# Mutating a minibinder against a helix-turn-helix regulator

The target was a helix-turn-helix transcriptional regulator from Flavobacteriia.

Target sequence: MKSLNEKLVSKYIGNKLKEHRKNQNITQSQLAYESGIPRVQVGRIERGEINTTIKTLIQISKALNVQPSAFFDFILEDE

Starting binder: PTPAERREYLRLMRRALRALDEEYARYLASGRPLSAATERRLDAFKEAILLAFDPIMDDDQEALRRYRAIMN

Structure prediction before any mutation:
Amino acid sequence: MKSLNEKLVSKYIGNKLKEHRKNQNITQSQLAYESGIPRVQVGRIERGEINTTIKTLIQISKALNVQPSAFFDFILEDE
Amino acid sequence: PTPAERREYLRLMRRALRALDEEYARYLASGRPLSAATERRLDAFKEAILLAFDPIMDDDQEALRRYRAIMN
Repeated sequence: MKSLNEKLVSKYIGNKLKEHRKNQNITQSQLAYESGIPRVQVGRIERGEINTTIKTLIQISKALNVQPSAFFDFILEDE
Repeated sequence: PTPAERREYLRLMRRALRALDEEYARYLASGRPLSAATERRLDAFKEAILLAFDPIMDDDQEALRRYRAIMN
């Protein structure tokens, strides 16, 4: 069963989203405004509480001006 | 997985990551709204990334077959 891997991936993606948002000095509310994603949802994504659809990732990528792979590069950081 | 297998799976992940970014770049360059067809291709590449991730964690050969169906 892959549910544990999905939870782990959701947390990693959320951490990367938070990292990029903070690097640009913008709030969750500002990211929500720029991306069109509700603020509560941005918070849940960053905490890894929900799975992130590709459409949502694309909206966030545009708002943060980063490539979508930026949310998956934790895979390449394996020790 | 063995070190050699892990390296191969990481190579597959990098290929899928590159495909995701290339499709995204074409979408941005088009200037068009996100179409259902483009969304499906992006979603397939996202799935391929995750399918390459599974064998690193679980040695899941079924995931590799599904990866190849998307990327080949």

Every structure and binding outcome here was predicted by computation, and none was measured.

## 1. L17M

Leu17, in the binder's first helix, lay against the target's Ser69, Phe72 and Leu76. The L17M mutant showed enhanced predicted binding and became the running best. Methionine kept those contacts and added Asp73, probably because its longer, flexible chain reached further while staying hydrophobic.

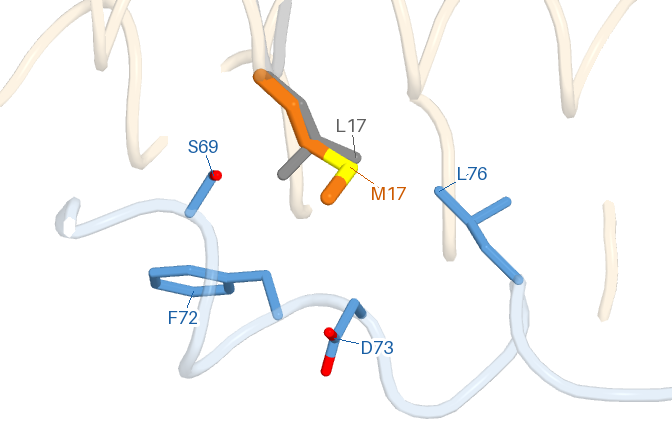
L17M with target Ser69, Phe72, Asp73 and Leu76; close-ups show the old side chain gray, the new one orange and target residues blue. The close-ups each come from a single predicted structure, whose polar contacts are dashed; the text counts only contacts that most of the models share.

## 2. D21T

The binder's Asp21 touched target Gln67 and hydrogen-bonded to both the backbone and side chain of Ser69. The D21T variant's affinity was estimated to be far lower than that of the running best. No reliable pose emerged. Branched, neutral threonine was presumably a poor substitute for the carboxylate.

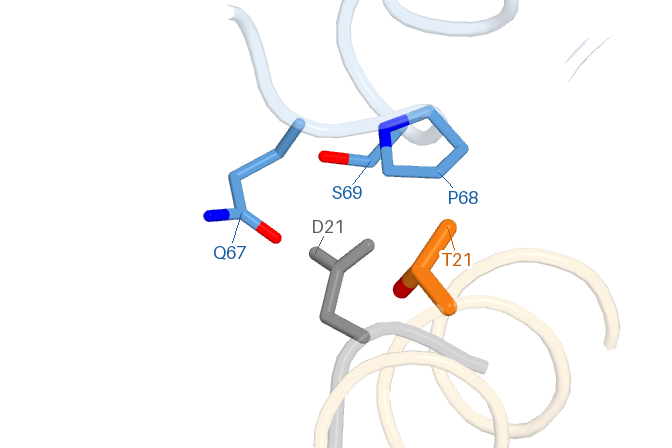
D21T with target Gln67, Pro68 and Ser69.

## 3. I56T

Ile56, in the binder's second helix, had no consistent target contact. I56T was expected to lower affinity. Threonine made no lasting contact either, while binder Met17 lost Asp73. The cause was unclear, though a polar residue may have weakened the binder's own packing.

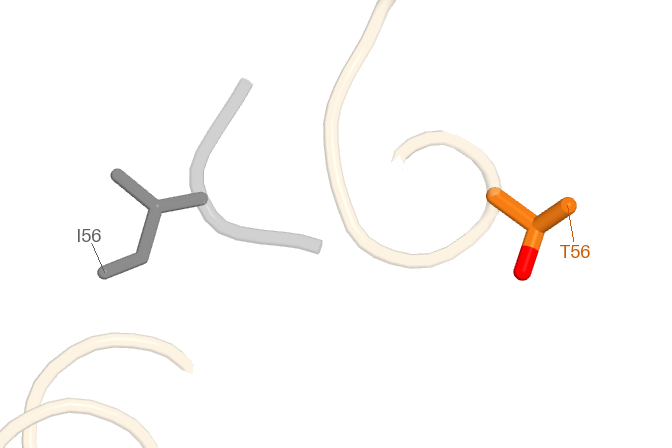
I56T, with the old binder overlaid on the new pose and no target residue near enough to draw.

## 4. L50F

The binder's Leu50 nestled against target Leu4, Val9 and Phe72. Where L50F was made, predicted affinity fell sharply. The ring kept Val9 but otherwise met Glu6, Ile13 and Asn51, and binder Phe53 lost Phe74 and Ile75. The extra bulk likely disrupted the neighboring hydrophobic fit.

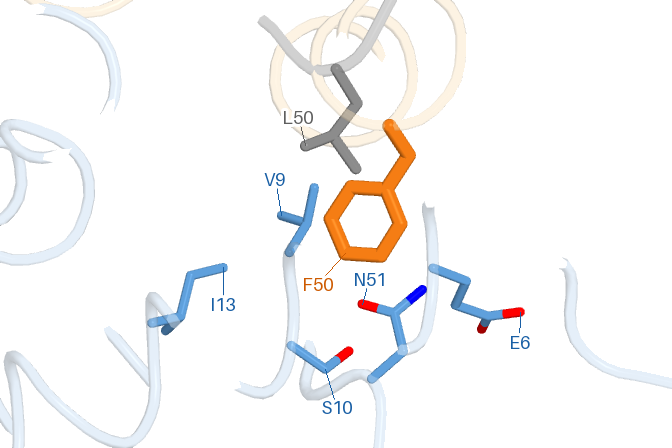
L50F with target Glu6, Val9, Ser10, Ile13 and Asn51, the old binder overlaid on the new pose.

## 5. D58W

Asp58, in the binder's second helix, touched target Lys2. D58W left the binder about as potent as the running best in the model and was not kept. Tryptophan found no stable partner, binder Arg66 approached the like-charged Lys2, and Arg14 and Met17 lost some packing. The Lys2 contact appeared dispensable.

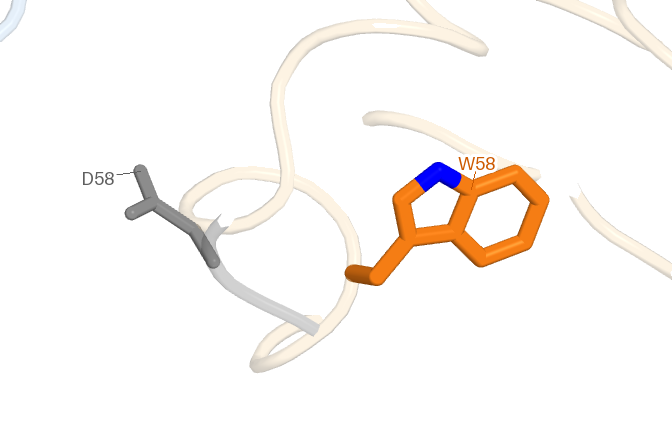
D58W, with the old binder overlaid on the new pose and no target residue near enough to draw.

## 6. L28W

Leu28, in the binder's first helix, rested on target Lys62. The L28W mutant had greatly diminished predicted binding. Tryptophan still touched Lys62, but binder Tyr24 lost its hydrogen bond to that residue's backbone, suggesting that the large ring crowded its neighbor.

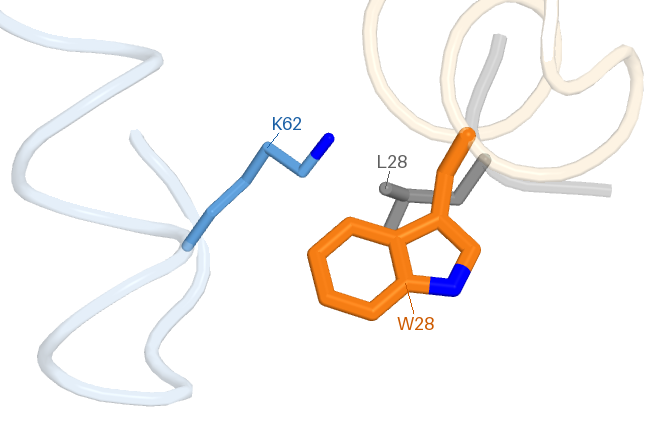
L28W with target Lys62.

## 7. Y24V

The binder's Tyr24 lay across target Ile58, Ser61, Lys62 and Pro68, hydrogen-bonding to the Lys62 backbone. The Y24V variant's estimated affinity was below that of the running best. Valine retained only Ile58 and Pro68, and the pose shifted, with contacts gained and lost elsewhere. It probably lacked the reach and hydroxyl needed here.

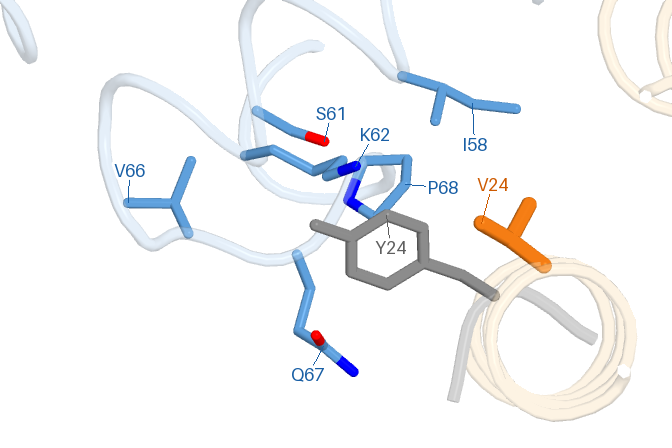
Y24V with target Ile58, Ser61, Lys62, Val66, Gln67 and Pro68.

## 8. Y24I

Y24I replaced the same tyrosine, the partner of target Ser61 and Lys62, with isoleucine. This mutation was expected to reduce affinity. Isoleucine touched Ile54, Ile58 and Pro68 in a shifted pose, and binder Tyr27 lost its hydrogen bond to Lys62. As with valine, hydrophobic contact alone seemed unable to replace a long, hydrogen-bonding ring.

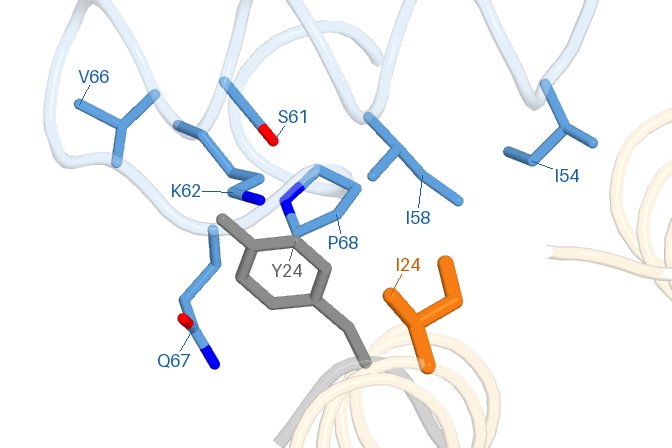
Y24I with target Ile54, Ile58, Ser61, Lys62, Val66, Gln67 and Pro68.

## 9. R14M

Arg14, in the binder's first helix, leaned on target Leu76. With R14M, computed affinity dropped steeply. Methionine kept Leu76 and added Phe72, but the pose moved, and binder Tyr24 and Tyr27 loosened their hold around Lys62. The new hydrophobic contact may have drawn the helix out of position.

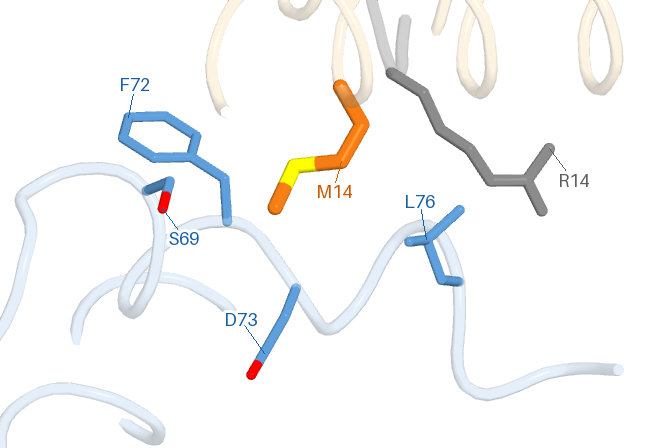
R14M with target Ser69, Phe72, Asp73 and Leu76.

## 10. E39A

Glu39, in the binder's second helix, only grazed target Ile54 and Lys55. E39A was predicted to render the binder much less potent than the running best. Alanine merely brushed Ile54. Lost charge attraction to Lys55 may have mattered, but such faint contacts did not explain so large an effect.

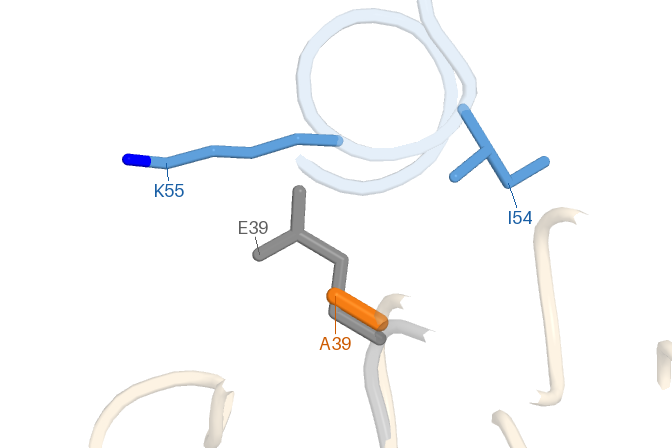
E39A with target Ile54 and Lys55.

## 11. L20N

The binder's Leu20 sat against target Pro68 and Phe72. The L20N mutant's predicted binding was severely diminished, and the complex could not be modelled with confidence. A polar amide probably suited this nonpolar surface badly, since burying it would leave its hydrogen-bonding groups unsatisfied.

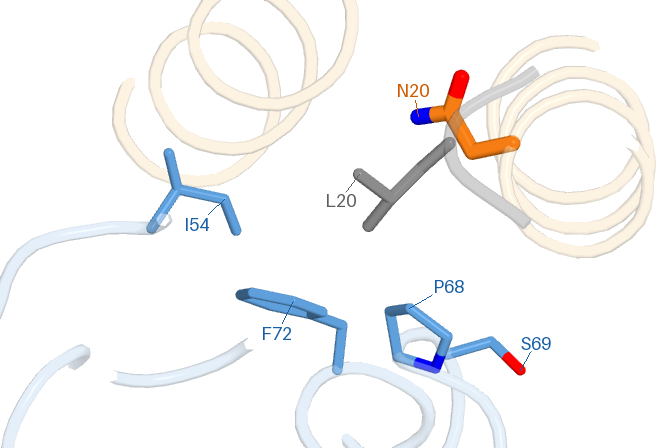
L20N with target Ile54, Pro68, Ser69 and Phe72.

## 12. D58S

D58S put serine in place of the binder aspartate that touched target Lys2. The variant's estimated affinity was close to that of the running best, which stayed unchanged. Serine made no persistent contact, and binder Met17 lost Phe72. With small and large replacements both tolerated, this position seemed to contribute little.

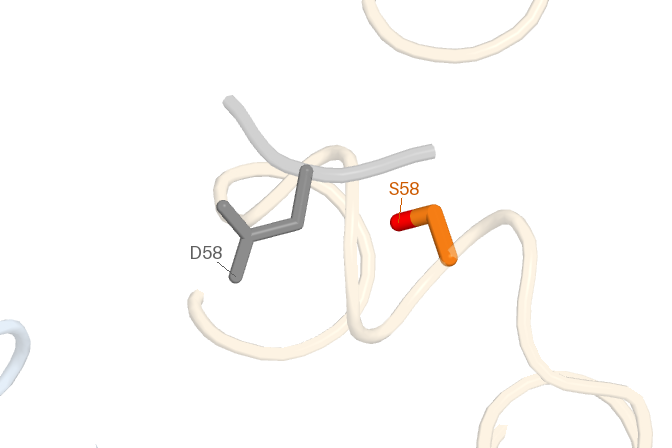
D58S, with the old binder overlaid on the new pose and no target residue near enough to draw.

## 13. D21N

D21N exchanged the binder carboxylate that bonded to target Ser69 for a similarly sized amide. It was expected to lower affinity greatly. Asparagine preserved the Ser69 hydrogen bonds, yet the pose shifted and binder Tyr27, Leu42 and Lys46 lost contacts while others formed. Taken with D21T, this suggested that aspartate's charge or precise bonding geometry mattered.

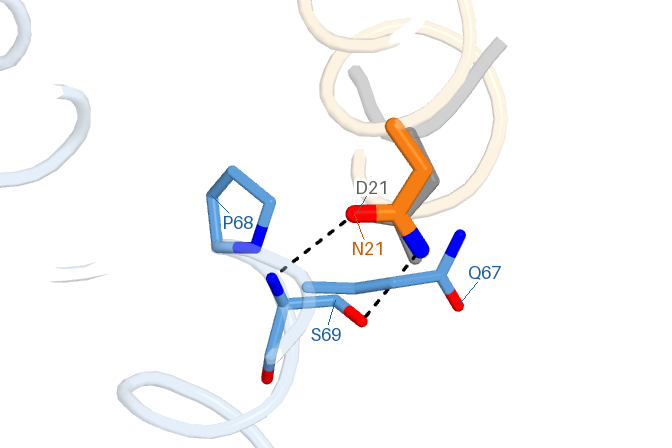
D21N with target Gln67, Pro68 and Ser69.

## 14. L42P

Leu42, in the binder's second helix, covered target Ile54 and Ile58. Where L42P was made, modelled affinity plunged. Proline touched Thr53 and Ile54 in a displaced pose, and binder Asp43 and Lys46 lost packing. Lacking a backbone amide hydrogen, proline likely distorted the helix, besides leaving Ile58.

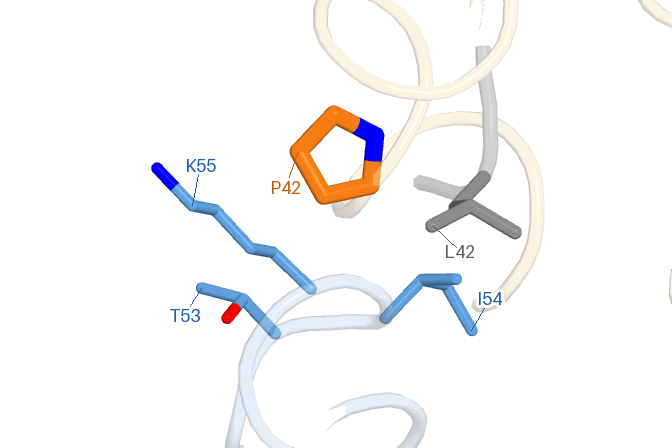
L42P with target Thr53, Ile54 and Lys55, the old binder overlaid on the new pose.

## 15. P55A

Pro55, also in the binder's second helix, had no regular contact with the target. P55A rendered the binder more potent in the prediction, and this variant became the running best. Alanine also stayed clear of the target, but binder Phe53 and Met57 gained Asn5 and Met13 gained Phe74, while Met17 lost Leu76. A more regular helix may have seated these neighbors better.

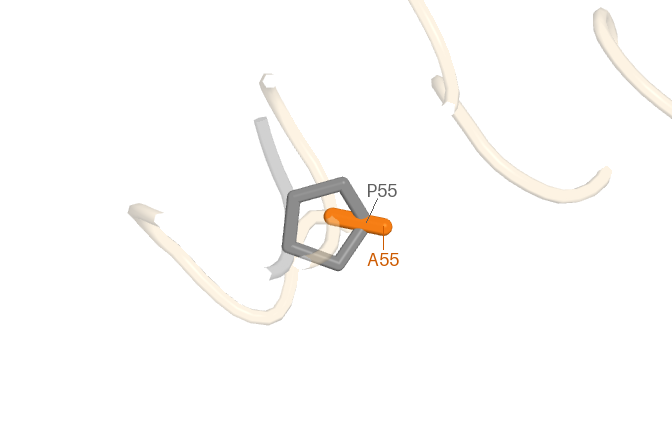
P55A, with no target residue near enough to draw.

## 16. K46W

The binder's Lys46 stretched along target Ile54, Leu57 and Phe72. The K46W mutant showed diminished predicted binding. Tryptophan kept these partners and added Ile13 and Thr52, but binder Met13, Met17 and Leu20 lost Phe74, Asp73 and Phe72, respectively. Its bulk probably nudged the first helix away.

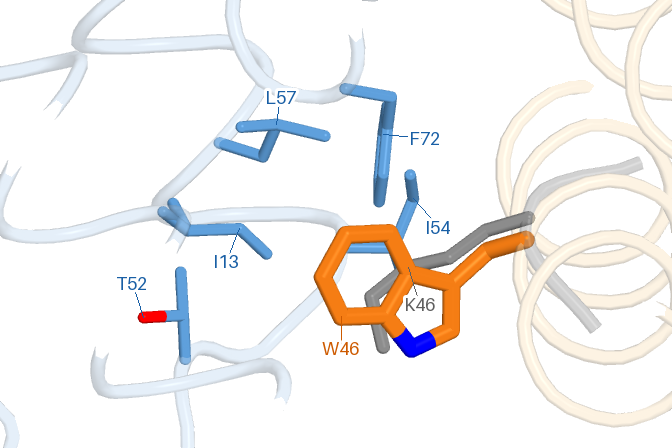
K46W with target Ile13, Thr52, Ile54, Leu57 and Phe72.

## What the target wants from a binder

The best design carried L17M and P55A. It had a confidently modelled interface and was predicted to bind far better than the starting binder.

Final binder: PTPAERREYLRLMRRAMRALDEEYARYLASGRPLSAATERRLDAFKEAILLAFDAIMDDDQEALRRYRAIMN

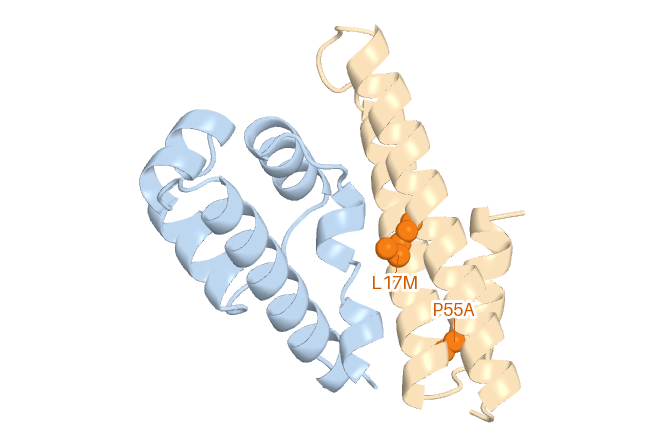
The whole final complex, with the target pale blue, the binder pale orange and side chains that differ from the start as orange spheres.

The predictions favored well-fitted nonpolar packing around target Phe72, supplied by binder Met17, Leu20, Ile49, Leu50 and the slender chain of Lys46. Binder Leu42 covered Ile54 and Ile58, while Phe53, never mutated, spanned Val9, Phe74, Ile75 and nearby residues.

Among polar contacts, they favored aspartate at binder position 21 for target Ser69, and tyrosine at 24, bonding to Lys62 alongside Tyr27. Arg14, Glu39 and Ile56 were worth keeping for less certain reasons. Position 58 tolerated change, although it was tested only before P55A, and in the final design Asp58 bonded to target Asn5.

The predictions disfavored bulky rings at binder positions 28, 46 and 50, a polar residue at 20, and proline at 42 or 55 in the second helix. Extra contacts at a mutated position did not help when its neighbors lost theirs.